Side-chain replacements in a nanobody against a bacteriocin-protection protein

The target was a bacteriocin-protection protein from Actinomycetes.

Target sequence: MVVELDELLVPDVAGWRAWLLEHHEASPGVWLVLHKKGGDVTSLAYPAAVEEALCFGWIDGQARRRDDGSSFLRMTPRRPRSVWSPSNVERVARLEREGRMHGSGRAAVRAAQSDGRWARATATPPD

Starting nanobody: QWQLVESGGGLVQAGGSLRLSCTASGFTSRINLIGWYRQTAGNEREWVAAIEKSGRILYADSVKGRFTISRDNAKNTVYLQMNSLKPEDTAVYYCAAFASISRSSRRIEIYWGQGTPVTVSS

The site centred on a target helix bearing small residues (A14, G15, A18), larger hydrophobic ones (W19, L21) and charged ones (R17, E22), preceded by a loop carrying the acidic D6 and D12. The nanobody met it with its framework and all three binding loops, CDR1 to CDR3. Residues are numbered sequentially along each chain, without an antibody scheme.

Every structure and change in binding described here was predicted, not measured. Each round made replacements in the best design so far, the incumbent.

1. The first round combined N32→R in CDR1 with E52→D and L58→I in CDR2. N32 had hydrogen-bonded to the backbone of target A18, E52 had formed a salt bridge with target R17, and L58 had rested against that arginine. Adding these replacements was predicted to make binding much weaker. No reliable pose emerged, and the loss could not be assigned to any one change.

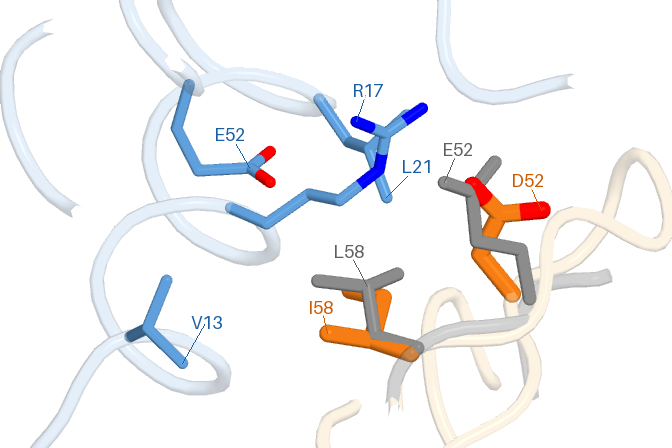
L58→I and E52→D are overlaid on the earlier pose near target V13, R17 and L21, with old side chains gray, new ones orange and target residues blue. In every panel, a dashed line is a polar contact in that particular model; the discussion ignores those that don't recur across predictions.

2. S105→V replaced a CDR3 serine that hydrogen-bonded to target D6 and touched target W19, with which it also shared a backbone hydrogen bond. The variant performed far worse than the incumbent in the prediction. Its placement was uncertain, but valine branches close to the backbone and may have disfavored the loop's shape.

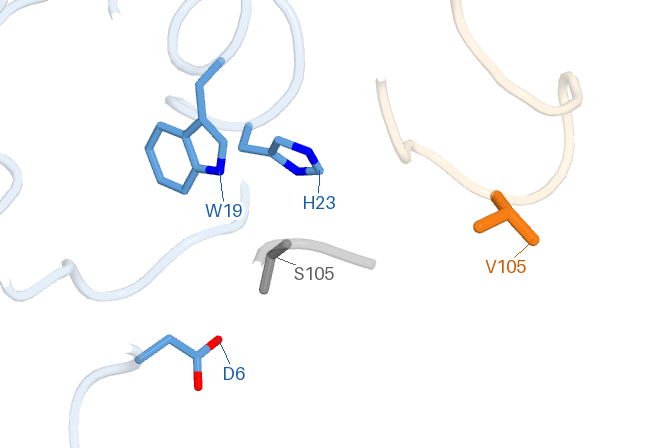
S105→V is overlaid on the earlier pose beside target D6, W19 and H23.

3. I101→H and R106→Y came together in CDR3. I101 had no steady partner, whereas binder R106 formed a salt bridge with target D6. With both in place, predicted binding fell sharply. There was no dependable pose to inspect; losing the charge pair was a plausible cause, though neither change was isolated.

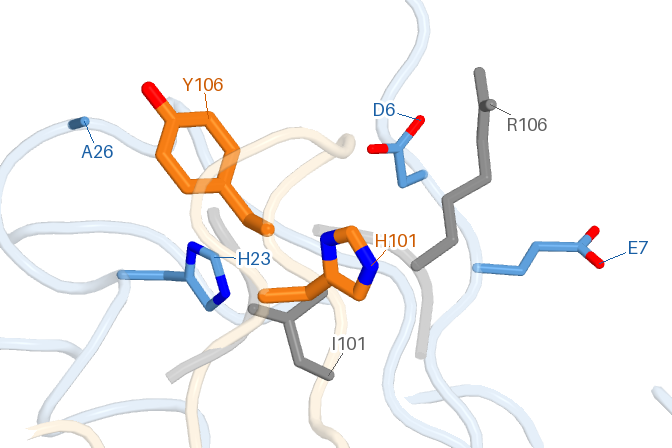
R106→Y and I101→H are overlaid on the earlier pose with target D6, E7 and H23.

4. R56→Y and L58→H altered CDR2. R56 had hydrogen-bonded to the backbone of target M101 while lying near the like charges of target R17 and R106, and L58 had touched target R17. Relative to the incumbent, the pair made the modelled interaction much weaker. No convincing pose remained, suggesting that any relief from repulsion was outweighed by disturbing the hydrogen bond, the packing or both.

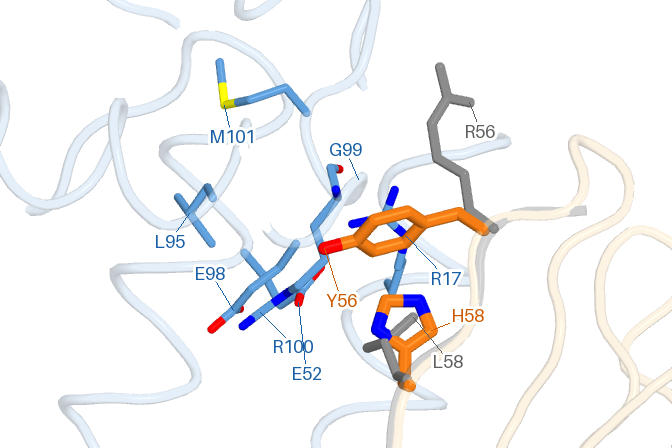
R56→Y and L58→H are overlaid on the earlier pose near target R17, R100 and M101.

5. S105→G removed the serine side chain beside target D6 and W19. This replacement was expected to weaken binding greatly. The binder could not be placed with confidence. Glycine allows many backbone conformations, so it may have left the loop too flexible.

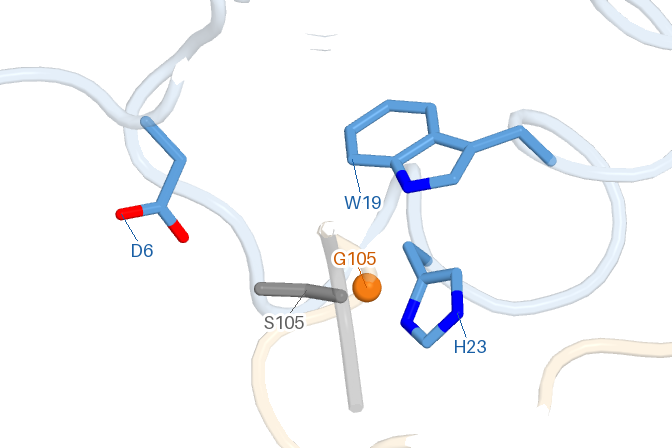
S105→G is shown with target D6, W19 and H23.

6. E52→L put a hydrophobic residue in place of the binder glutamate that paired with target R17 and touched target L21. The variant was predicted to perform worse than the incumbent. The binder adopted a different pose, with L52 only grazing target A18. An acidic group near target R17 had probably helped orient it.

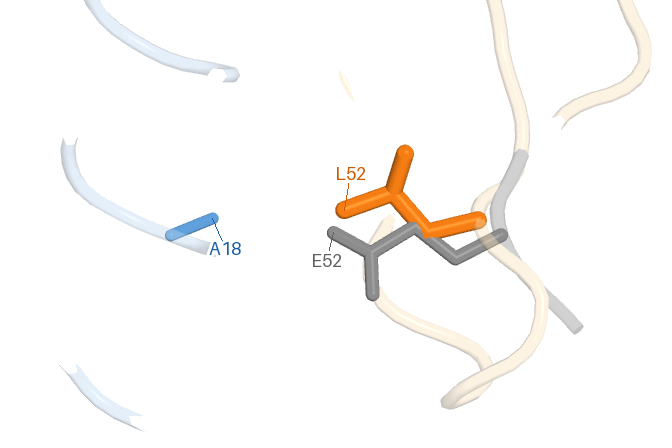
E52→L is shown near target A18, with the old binder overlaid on the new pose.

7. F98→Y added a hydroxyl to the CDR3 ring lying over target A14, G15 and A18. With tyrosine in place, predicted binding rose, and the variant became the incumbent. The ring kept its partners, while binder L33 gained contact with target A14, and binder L58 with target V13 and R100. The benefit may have come from slightly closer seating across the interface.

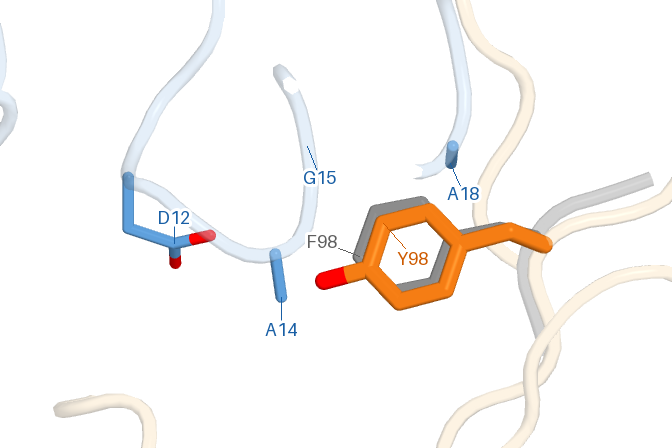
F98→Y is shown with target D12, A14, G15 and A18.

8. E52→I replaced the binder glutamate beside target R17 and L21. Relative to the incumbent, it made the computed interaction far weaker. The pose changed, and I52 merely brushed target A18. As with leucine, a hydrocarbon side chain seemed a poor substitute for an acid facing arginine.

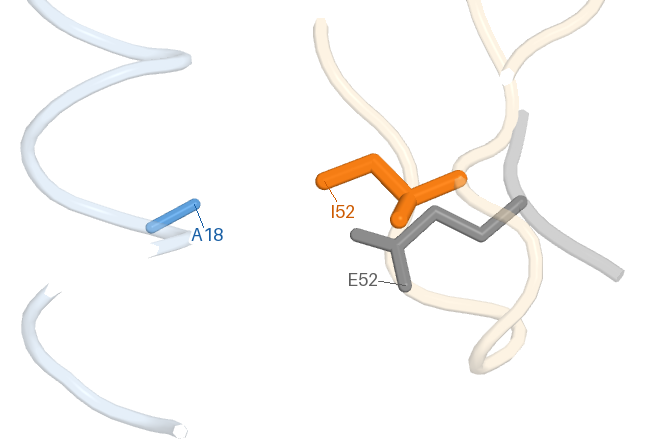
E52→I is shown near target A18, with the old binder overlaid on the new pose.

9. Y98→W enlarged the ring covering target A14, G15 and A18. Adding tryptophan was predicted to make binding much weaker. No trustworthy pose resulted. The shallow patch formed by these small residues probably accommodated a single ring more readily than a fused pair.

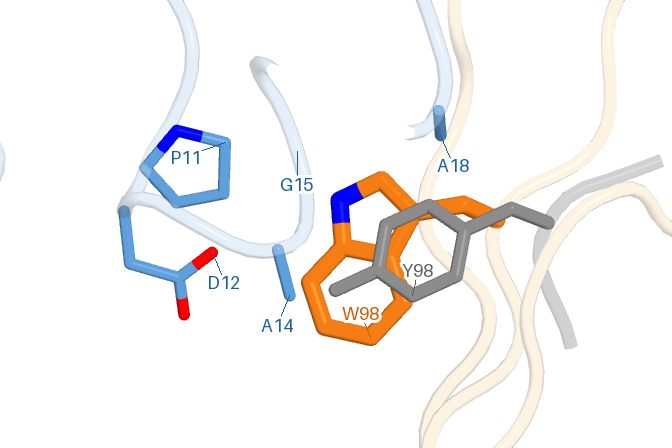
Y98→W is shown with target P11, D12, A14, G15 and A18.

10. E52→D shortened the acid facing target R17 and L21, and S105→P replaced a serine that by then touched target H23 and kept its backbone hydrogen bond with target W19. The variant outperformed the incumbent in the prediction, and both replacements were carried forward. D52 touched target L21 but showed no salt bridge in this model, while P105 preserved the backbone bond. Proline may have steadied a loop shape that valine and glycine did not, although neither replacement was tried alone. Aspartate, also present in round 1, was evidently tolerated here.

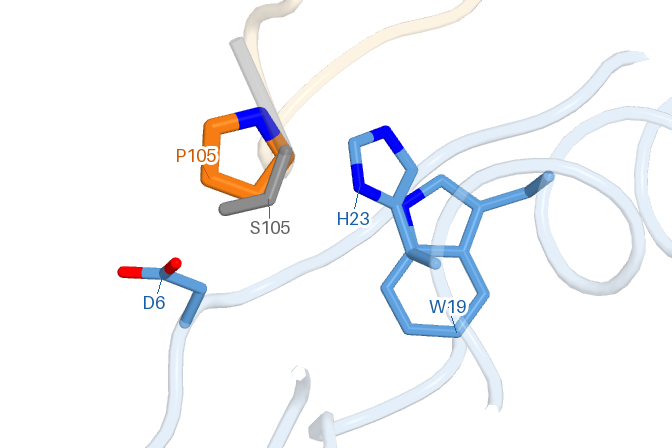
S105→P is shown with target D6, W19 and H23.

11. I101→T, S102→G and S104→N changed CDR3 positions of which only S104 had a steady contact, a backbone hydrogen bond with target H23. With these in place, predicted binding stayed about level, and the incumbent was retained. N104 kept that bond, and T101 and G102 scarcely reached target E22, suggesting that these side chains contributed little.

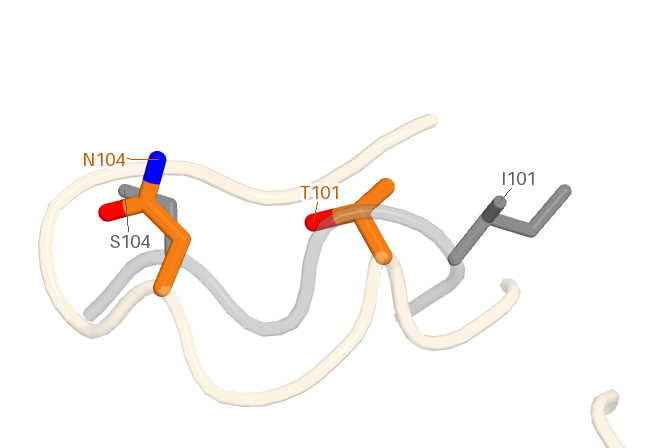
S104→N and I101→T are shown with no target residue close enough to draw.

12. I57→T replaced a CDR2 residue that only skimmed target R17, E98, G99 and R100. Relative to the incumbent, the modelled interaction was neither clearly stronger nor weaker, and the change was not kept. T57 grazed target R100, consistent with a peripheral position. As in round 11, binder R56 lost its hydrogen bond to target M101 without evident cost.

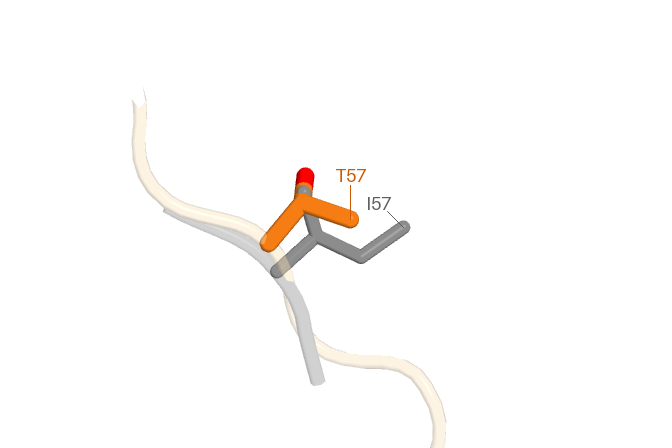
I57→T is shown with no target residue in drawing range.

13. I108→V trimmed a CDR3 side chain nestled against target V10, A18 and W19. The replacement was predicted to make binding weaker. V108 touched target G15 instead of A18, and binder L33 lost target L21. Despite contacts gained elsewhere, the smaller side chain probably filled this hydrophobic patch less well.

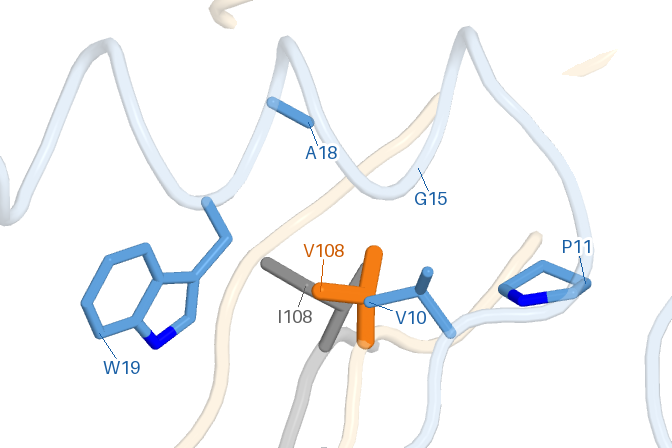
I108→V is shown with target V10, G15, A18 and W19.

14. N32→L, I57→T and I101→S spanned all three loops. N32 had rested against target L21, I57 had made glancing contacts, and I101 had no steady partner. With these in place, predicted binding rose, giving a new incumbent. L32 lay against target A18; binder L58 gained target A14 and Y98 gained target D12, while L33 lost target L21 and Y98 lost target A18. Leucine's hydrophobic fit was the likeliest explanation, since I57→T alone had been neutral and S101 made no steady contact, but it was not isolated.

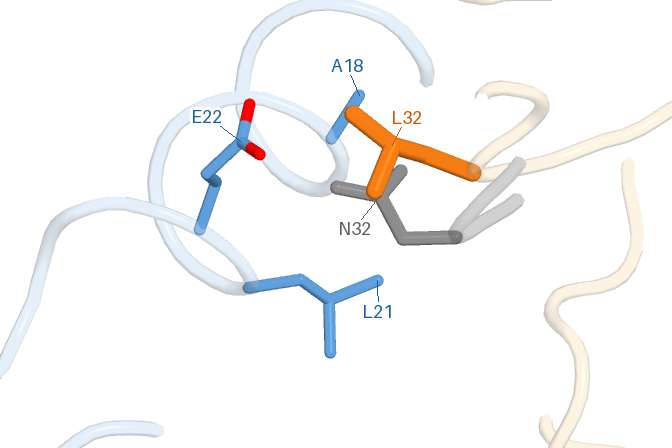
N32→L is shown with target A18, L21 and E22.

15. S101→T added a methyl group to a CDR3 residue without a regular target partner. The variant was predicted to perform on par with the incumbent and was not adopted. T101 likewise made no lasting contact, which probably explained the indifference.

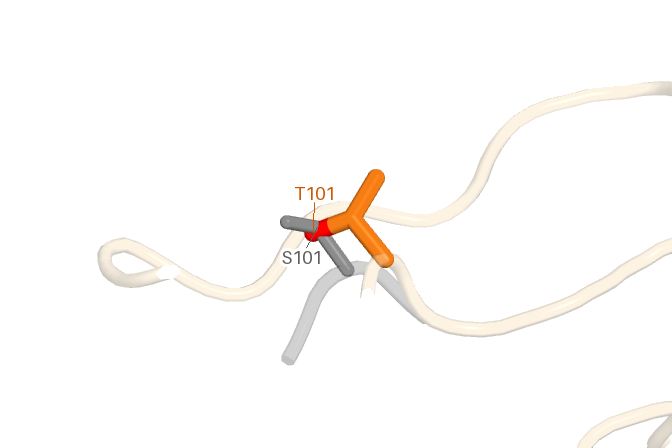
S101→T is shown with no target residue near enough to include.

The best design came from round 14, carried N32→L, E52→D, I57→T, F98→Y, I101→S and S105→P, and was predicted to bind far better than the start, through a confidently modelled interface.

Final sequence: QWQLVESGGGLVQAGGSLRLSCTASGFTSRILLIGWYRQTAGNEREWVAAIDKSGRTLYADSVKGRFTISRDNAKNTVYLQMNSLKPEDTAVYYCAAYASSSRSPRRIEIYWGQGTPVTVSS

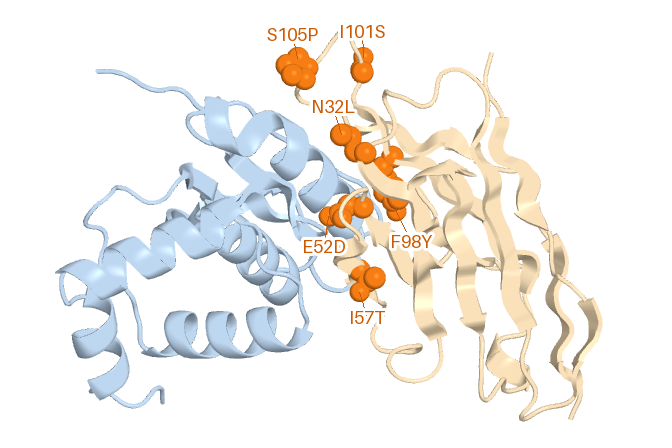
The whole complex is shown with the target pale blue, the binder pale orange and side chains differing from the start as orange spheres.

The predictions favored hydrophobic cover for the target helix from binder L32, L33, W47, L58 and I108, with tyrosine at 98 over target A14 and G15. Around that core they favored complementary polar groups: in the final model, binder D52 paired with target R17, binder R106 paired with target D6, binder Y37 and Y98 hydrogen-bonded to target D12, and binder R56 to the backbone of target G99 and M101. Proline suited binder position 105, at least alongside D52, while 57, 101, 102 and 104 tolerated modest changes. The predictions disfavored leucine or isoleucine at binder position 52, tryptophan at 98, valine or glycine at 105, valine at 108, and the combinations that introduced R32 or removed the binder's R56 or R106.